# Nanobody edits against an actinomycete alpha/beta hydrolase

The starting design is a 117-residue nanobody (VHH) modelled against a largely hydrophobic patch of an alpha/beta hydrolase family protein from Actinomycetes. The target sequence may be only one domain of that protein. All structures and binding effects here come from computation, not experiment.

Target sequence: MQFISEQRLDDGVLERDFTLGETPGTLWTPDSAQPLPLILMAHNNGMSRKQDRLVARARYTAARGYAVASVDAGG

Starting nanobody: QVQLAESGGGLVQPGGSLRLSCSASGGTSSILIMGWYRQAPGKQRELVASIFTGGDPYTNYADSVKGRFTISRDNVEKRVYLEMNNLKPEDTAVYYCNALAALGTYWGQGTQVTVSS

Co-folded model of the target and the binder:
């Protein structure tokens, strides 16, 4: 596993893409060096982890001190 | 810094079983995903299995090991295990523990698994 892209968003949340074999994933973390509880964010089959509603939930959650991960399982 | 240590590799006959273990130390509270990669001589390193170490234990498997290998975790001791059943000669490789953490990614030094009659 390794990060393949990195972007700091307008609210300070760090968005990084990674892969698990062929499965794409994204990690959202706050601007913090503290240990972070992890949340795996589920989405419907056929949806992308990058859909605006999912990204908005991920950013809101990450801003509250969580590491948020989502993967495109089945895609 | 996170440090990973693998154990449990060895020589086994086809159809046999092994259990690999990976222990994490250092800044382990930042670890998000742990997993196993393998590399046979002359081949690219490939994902074998991964598991989220926090939240729901979401798992991923390479197609070649589905139904034969099982990844699991011990979040208290910060360990992951790979139960390998019905081993085949093509499973022969160096197996590496890997961690994706908020600060970066980390690799163990590897443990050799050899499946030979």
């Amino acid at each position: 596993m390794q990060f393949i892209s990195e972007q700091r968003l307008d609210d300070g949340v760090l968005e990084r893409d990674f892969t698990l074999g062929e499965t794409p994933g994204t990690l959202w973390t706050p601007d913090s060096a503290q240990p972070l509880p992890l949340i795996l964010m589920a989405h419907n089959n056929g949806m992308s982890r990058k859909q605006d509603r999912l990204v908005a939930r991920a950013r809101y959650t990450a801003a509250r001190g969580y590491a948020v991960a989502s993967v495109d399982a089945g895609g | 810094q996170v440090q990973l240590a693998e154990s449990g590799g060895g020589l086994v006959q086809p159809g046999g079983s092994l259990r690999l273990s990976c222990s994490a130390s250092g800044g382990t509270s930042s670890i998000l995903i742990m997993g196993w990669y393998r590399q046979a001589p002359g081949k690219q390193r490939e994902l074998v299995a991964s598991i989220f170490t926090g939240g729901d234990p979401y798992t991923n498997y390479a197609d070649s090991v589905k139904g034969r290998f099982t990844i699991s975790r011990d979040n208290v001791e910060k360990r992951v295990y790979l139960e390998m059943n019905n081993l085949k000669p093509e499973d022969t490789a160096v197996y590496y523990c890997n961690a994706l953490a908020a600060l970066g990614t980390y690799w163990g030094q590897g443990t050799q698994v050899t499946v030979s009659s």

Numbering is sequential along each chain and follows no antibody scheme. In CDR1, Ser29 rests on target Pro35, Leu32 on Leu27, Leu38 and Ala67, and Ile33 on Met1, Phe18 and Leu20. In CDR2, Phe52 and Tyr58 cover a stretch running from target Leu38 and Leu40 to Ala69, Val71 and Ala73.

In CDR3, Leu100 and Thr105 meet target Phe3, and the backbone of Ala102 hydrogen-bonds to target Arg16. The binder's Asn98 and framework Tyr37 both hydrogen-bond to the backbone of target Met1, while framework Leu47 and Asn60 lie against target Leu20.

Each variant is made from the current lead, initially the starting design, and compared with it.

## N98G

The binder bearing N98G is predicted to underperform the current lead. Asn98 in CDR3 lies against target Met1 and hydrogen-bonds to its backbone. Glycine has no side chain for either job and makes the chain more flexible, which may explain why the variant has no reliable pose.

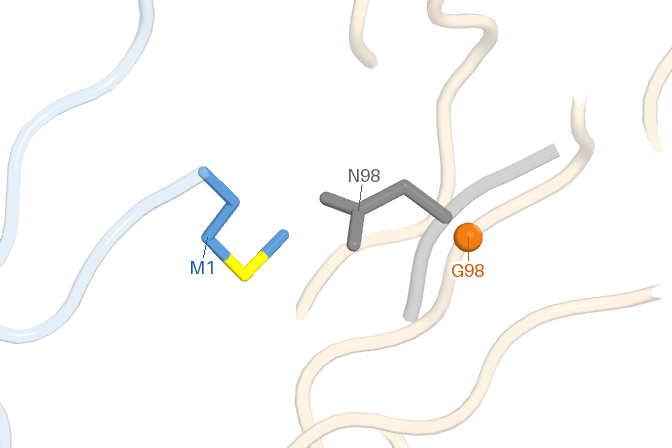
N98G beside target Met1, with the old side chain in gray, the new one in orange and target residues in blue. These views use one predicted model apiece and draw its polar contacts as dashes; a bond that most other predictions lack is treated as absent in the text.

## G35S/F52Y

The G35S/F52Y variant loses predicted affinity. Gly35 in CDR1 only grazes target Met1, whereas Phe52 in CDR2 sits on target Leu38, Leu40, Ala69 and Val71. Both edits add a hydroxyl near nonpolar side chains, where it could be buried without a partner. The variant cannot be placed with confidence, and either edit could be responsible.

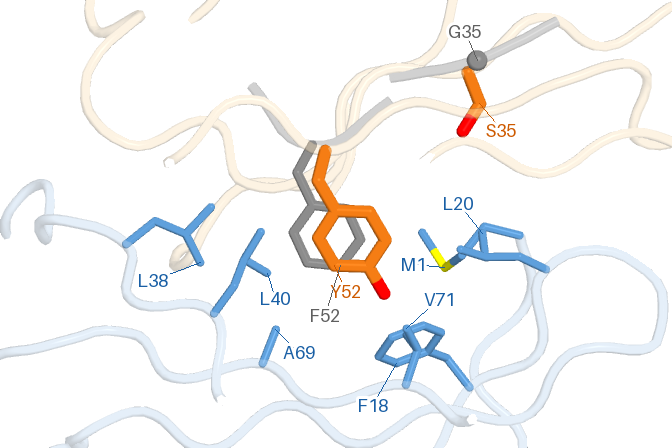
G35S and F52Y with target Met1, Phe18, Leu20, Leu38, Leu40, Ala69 and Val71.

## S29V/N98Y

Consider S29V/N98Y, which tends to worsen modelled binding. Ser29 touches target Pro35, a plausible neighbor for valine. Tyrosine at 98, however, puts a large ring in place of the small amide that bonds to target Met1. That is the likelier problem, though the pose is too uncertain to show it.

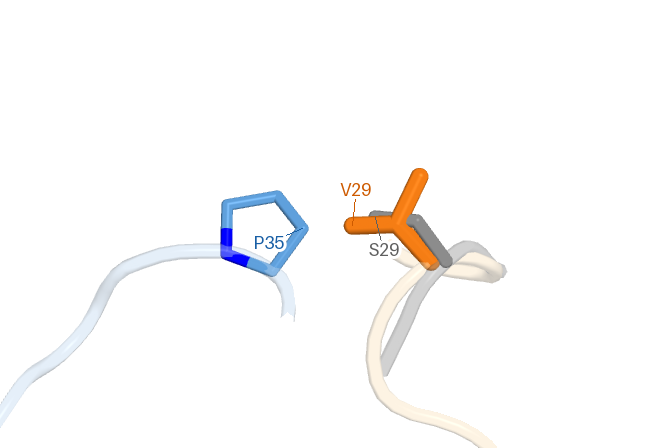
S29V by target Pro35, with the variant laid onto the earlier design's pose.

## N98W/T105V

With N98W/T105V, the binder is expected to bind less tightly. Valine is close in shape to Thr105, which leans on target Phe3 from CDR3. Tryptophan is far bulkier than Asn98 and may be unable to reproduce its bond to target Met1. No dependable pose emerges.

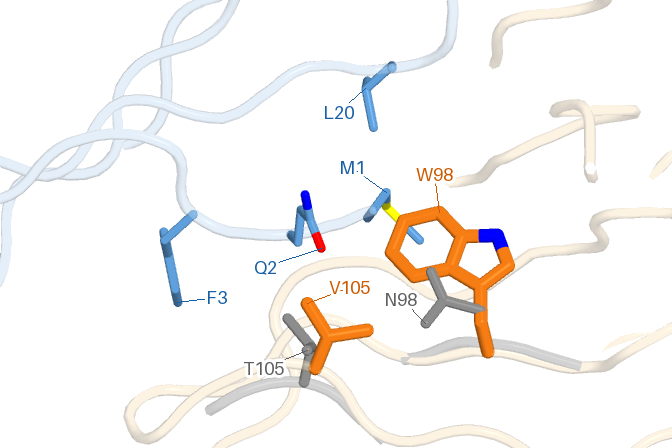
N98W and T105V laid onto the earlier pose, near target Met1, Gln2, Phe3 and Leu20.

## N98E/L100Y

The binder bearing N98E/L100Y falls behind the current lead in the predictions, and its placement is uncertain. Leu100 nestles among target Met1, Phe3 and Phe18, where tyrosine may be too large or too polar. Glutamate at 98 adds a charge and lacks asparagine's side-chain hydrogen-bond donor.

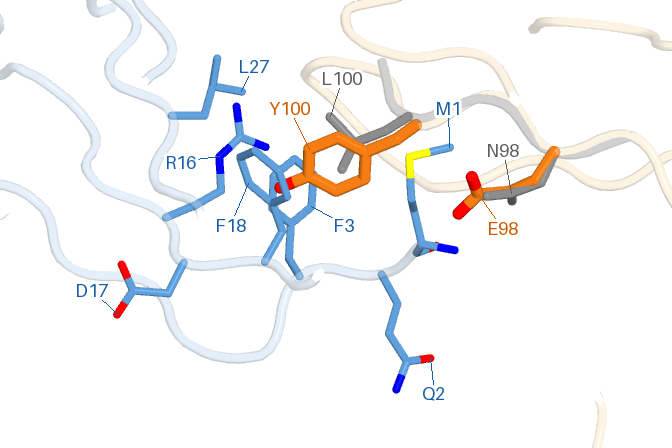
N98E and L100Y laid onto the earlier pose, with target Met1, Phe3, Phe18 and their neighbors.

## G55F/A102Q

The G55F/A102Q variant makes a large gain in predicted affinity. Gln102 keeps the backbone bond that Ala102 makes to target Arg16. It also reaches a target loop, hydrogen-bonding to the backbone of Gln34 and resting against Leu36. Position 55 in CDR2 has no lasting target contact as either glycine or phenylalanine.

Elsewhere, binder Tyr37 gains a bond to the backbone of target Gly21, while Ile33 loses target Leu20 and Tyr58 loses target Ala73. The new contacts point toward glutamine's long, polar side chain, but neither edit is tested alone. Both carry forward into the new current lead.

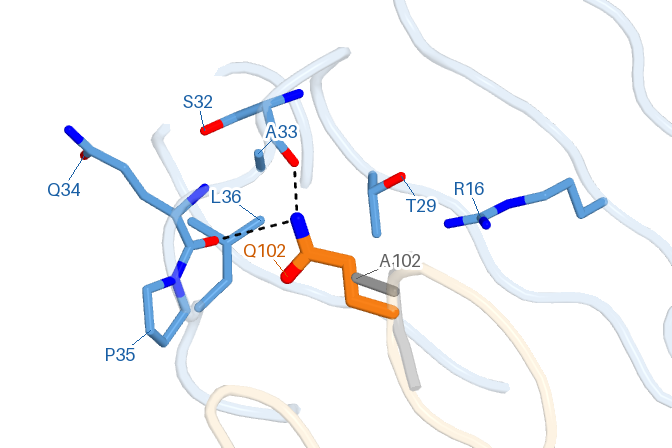
A102Q with target Arg16, Thr29 and the stretch from Ser32 to Leu36.

## Y58F/L100V

Consider Y58F/L100V, which tends to make computed binding much worse. Tyr58 lies on target Leu40, and phenylalanine removes only its hydroxyl. Valine is shorter than Leu100 and may fail to fill the space between target Met1, Phe3 and Phe18. Without a reliable pose, the two effects cannot be separated.

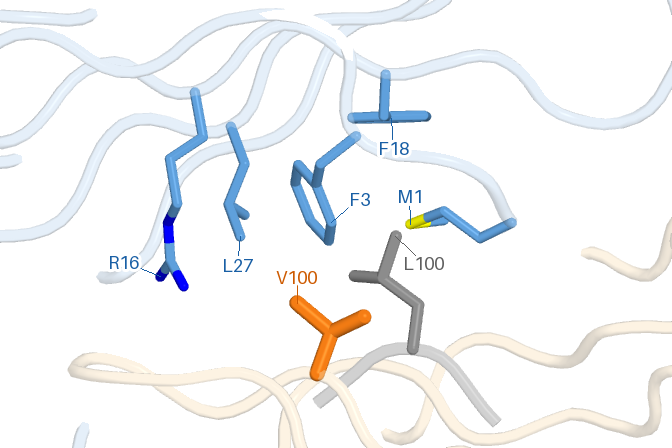
L100V among target Met1, Phe3, Arg16, Phe18 and Leu27.

## I33V/Q102I

With I33V/Q102I, the binder is expected to bind far less tightly. The shorter Val33 still touches target Met1 but no longer reaches Phe18. Ile102 keeps the backbone bond to target Arg16 and the contact with Leu36, but the bond to Gln34 goes with the amide.

Binder Leu32 and Thr105 also lose target Ala67 and Phe3, respectively. New contacts from Phe52 to target Val71 and from Leu100 to target Gln2 apparently do not compensate.

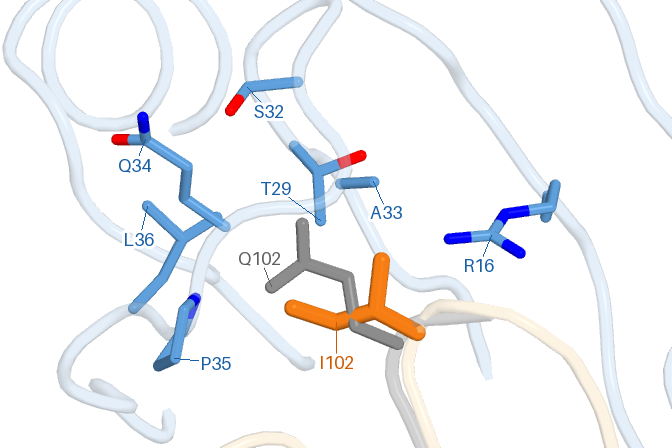
Q102I with target Arg16, Gln34, Leu36 and nearby residues.

## L32Y/T105D

The binder bearing L32Y/T105D is predicted to perform much like the current lead. Tyr32 covers the same target residues as leucine (Leu27, Leu38 and Ala67), suggesting room for a ring. Asp105 touches target Gln2 instead of the nonpolar Phe3.

Binder Ile33, Phe52 and Leu100 pick up target Leu20, Ala69 and Gln2, respectively. Meanwhile Tyr37 loses its bond to target Gly21, and Gln102 lets go of target Gln34 and Leu36. Gains and losses seem to cancel, and neither edit is kept.

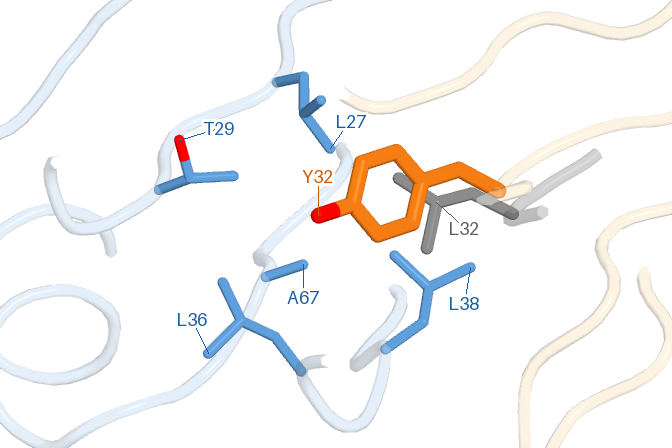
L32Y with target Leu27, Thr29, Leu36, Leu38 and Ala67.

## L32M/L100V

The L32M/L100V variant loses a great deal of predicted affinity and has no convincing pose. Methionine keeps position 32 hydrophobic beside target Leu27, Leu38 and Ala67, though it is more flexible than leucine. L100V is shared with another sharply weaker prediction, so suspicion falls on the shortened side chain facing target Met1, Phe3 and Phe18.

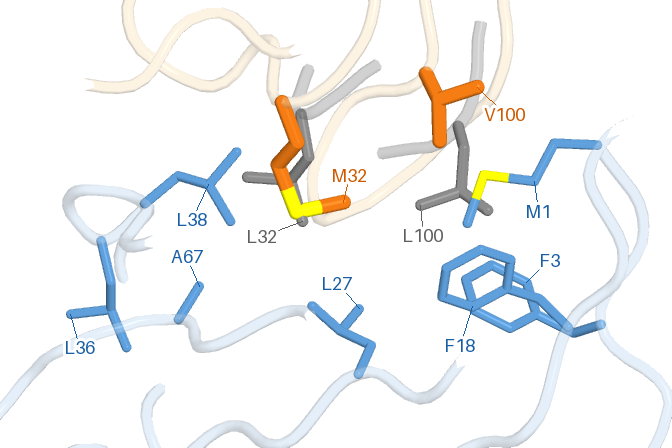
L32M and L100V with target Met1, Phe3, Phe18, Leu27, Leu36, Leu38 and Ala67.

## F52Q/L100N

Consider F52Q/L100N, which tends to weaken modelled binding sharply. In the current lead, Phe52 rests on target Leu20, Leu38 and Leu40, and Leu100 on target Met1, Phe3 and Phe18. Both edits put an amide against greasy side chains that offer little to replace its bonds with water. This may be why no settled pose is found.

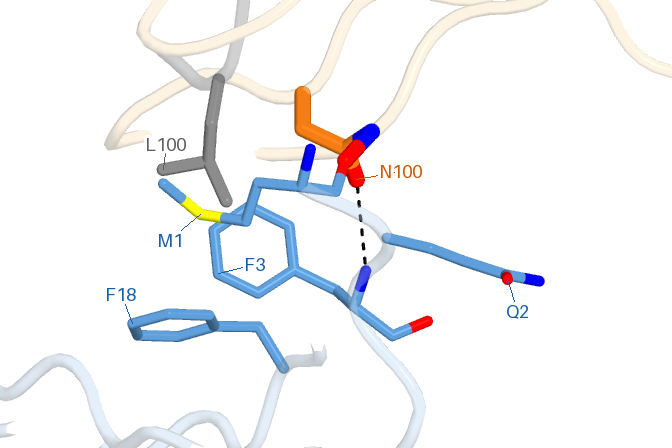
L100N beside target Met1, Gln2, Phe3 and Phe18.

## S50P

With S50P, the binder is expected to bind more tightly. Ser50 in CDR2 hardly reaches target Leu20, whereas proline's nonpolar ring sits against it. Binder Phe55 now also settles onto target Leu38, Ile39 and Leu40. Proline restricts the backbone and may hold CDR2 in a shape that presents Phe55 to this strand. This variant becomes the current lead.

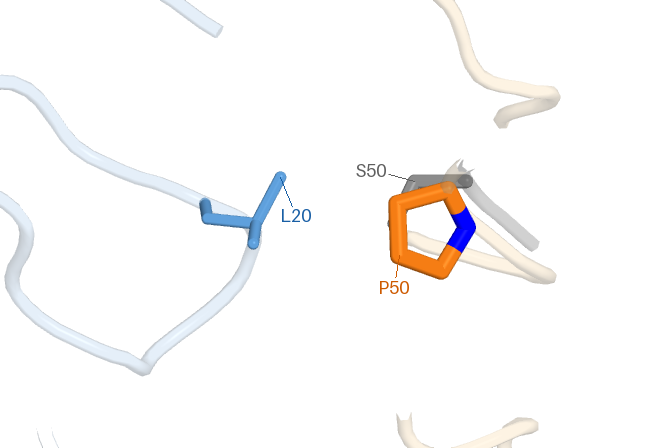
S50P next to target Leu20.

## Q102M/T105S

The binder bearing Q102M/T105S is predicted to underperform the current lead. Gln102 by now bonds to the backbones of target Gln34 and Leu36 and touches Pro35 and Leu36. Met102, lacking an amide, trades these for a contact with target Thr29 and retains only the backbone bond to Arg16. Thr105 touches target Met1, Gln2 and Phe3, while Ser105 keeps Gln2, bonds to the Met1 backbone and loses Phe3.

Binder Phe55 slips off target Leu38 and Ile39, and Leu32 off target Ala67. These losses probably outweigh new contacts from Tyr58 to target Val71 and from Leu100 to target Gln2.

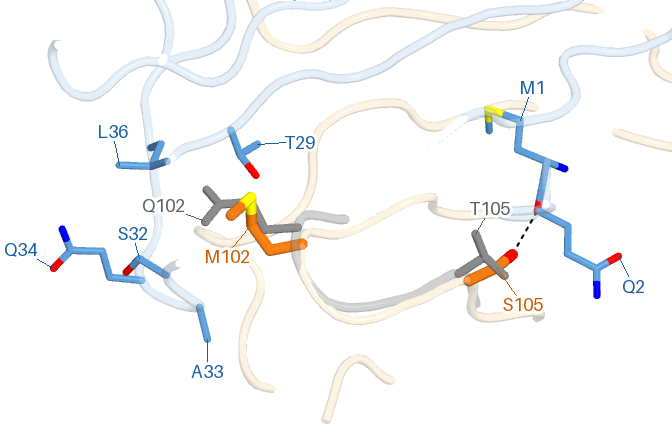
Q102M and T105S with target Met1, Gln2, Thr29, Ser32, Ala33, Gln34 and Leu36.

## N98V/L103E

The N98V/L103E variant suffers a large drop in predicted affinity and cannot be placed reliably. Leu103 in CDR3 just brushes target Arg16, so glutamate could in principle find a charge partner there. Valine, however, cannot supply the side-chain bond from Asn98 to target Met1, a plausible cause given the other replacements at 98.

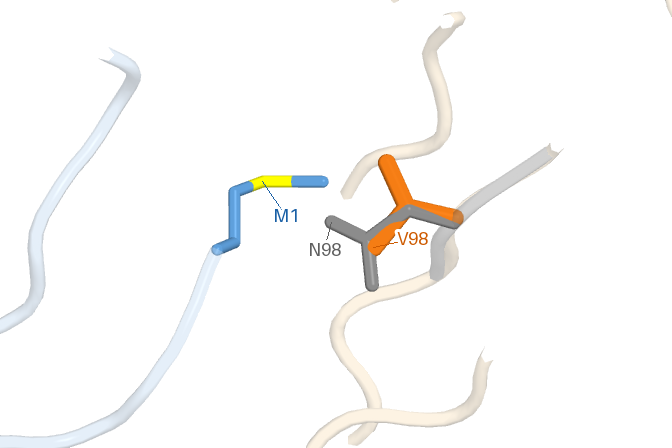
N98V by target Met1, with the variant laid onto the earlier design's pose.

## D56E

Consider D56E, which tends to leave computed binding about where it is. The edit lengthens an acidic CDR2 side chain by one carbon. Neither form makes a persistent target contact, which fits the lack of effect, and the current lead keeps Asp56.

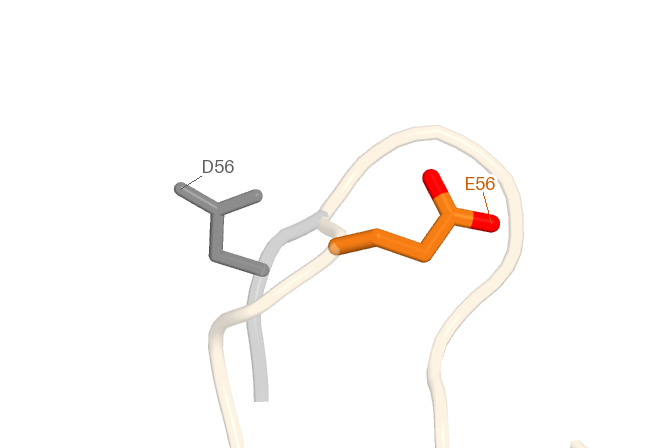
D56E, with no target residue close enough to be drawn.

## I33D/F52Y

With I33D/F52Y, the binder is expected to bind much less tightly. Aspartate brings a charge to where Ile33 meets target Met1 and Phe18, and tyrosine adds a hydroxyl where Phe52 meets target Leu38 and Leu40. Either could be costly to bury, and the model finds no trustworthy pose.

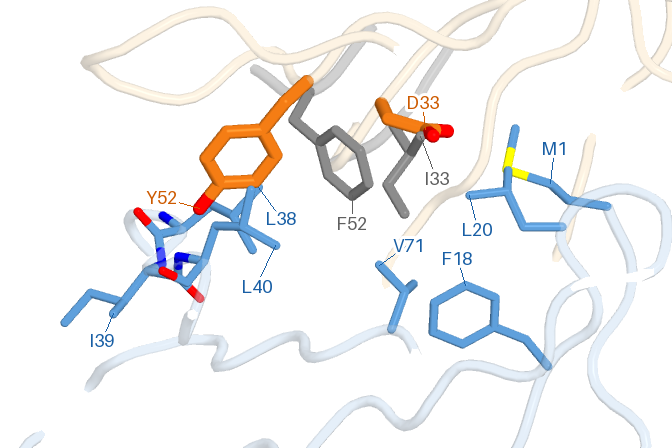
I33D and F52Y laid onto the earlier pose, with target Met1, Phe18, Leu20, Leu38, Ile39, Leu40 and Val71.

## L32R/L100W

The binder bearing L32R/L100W trails the current lead by a wide margin in the predictions. Arginine replaces a leucine that faces the nonpolar target residues Leu27, Leu38 and Ala67. Tryptophan keeps position 100 hydrophobic but may crowd target Met1, Phe3 and Phe18. The pose is again unresolved.

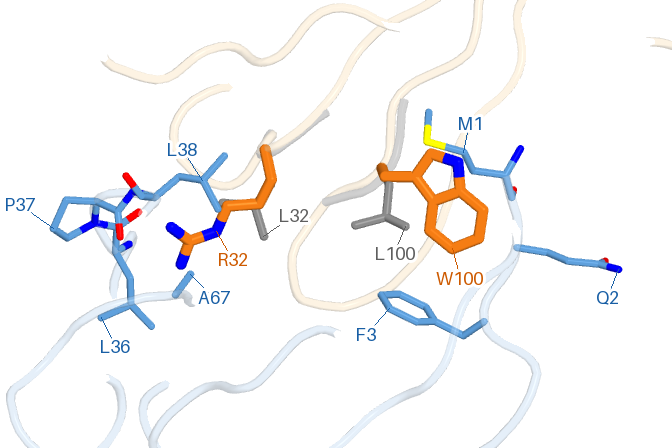
L32R and L100W laid onto the earlier pose, near target Met1, Phe3, Leu38, Ala67 and their neighbors.

## Y58N/L103R

The Y58N/L103R variant gains predicted affinity. Tyr58 has no stable target contact in the current lead, and neither does Asn58. Arg103, like the leucine it replaces, only skims target Arg16. The contacts do not explain the gain. Both edits are kept.

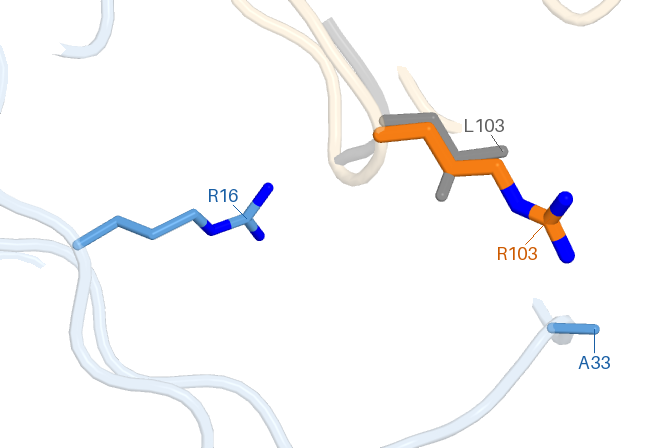
L103R near target Arg16 and Ala33.

## Resulting design

The best design overall is S50P/G55F/Y58N/A102Q/L103R. It is predicted to bind far better than the start, and its interface is modelled with confidence.

Final sequence: QVQLAESGGGLVQPGGSLRLSCSASGGTSSILIMGWYRQAPGKQRELVAPIFTGFDPNTNYADSVKGRFTISRDNVEKRVYLEMNNLKPEDTAVYYCNALAQRGTYWGQGTQVTVSS

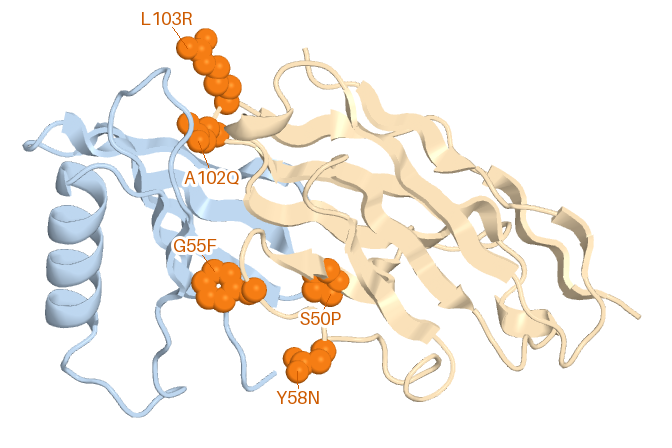
The whole final complex, with the target in pale blue, the binder in pale orange and side chains that differ from the start as orange spheres.

## What the target wants from a binder

The predictions favor hydrophobic cover for the target's strands, combined with hydrogen bonds to the backbone of its loops. Around target Met1, Phe3 and Phe18, they favor the binder's original Ile33 and Leu100, with Tyr37 and Asn98 bonding to the Met1 backbone. Every variant that replaces Asn98 or Leu100 fares worse, although only N98G isolates the effect.

Along target Leu38, Ile39 and Leu40, the favored side chains are nonpolar rings, the binder's Phe52 and Phe55, with Pro50 nearby on target Leu20. Binder position 32 appears to accept leucine or tyrosine. At 102, the predictions favor glutamine, whose amide can reach the backbone of target Gln34 and Leu36, though the evidence comes from paired edits.

The changes to avoid, on this computed evidence, are replacing Asn98, shrinking or enlarging Leu100, making position 102 nonpolar, putting charge at 32 or 33, and adding polar groups at 52 or 100. Binder positions 56, 58 and 103 make little or no contact in the final complex and appear to leave more room for polar or charged side chains.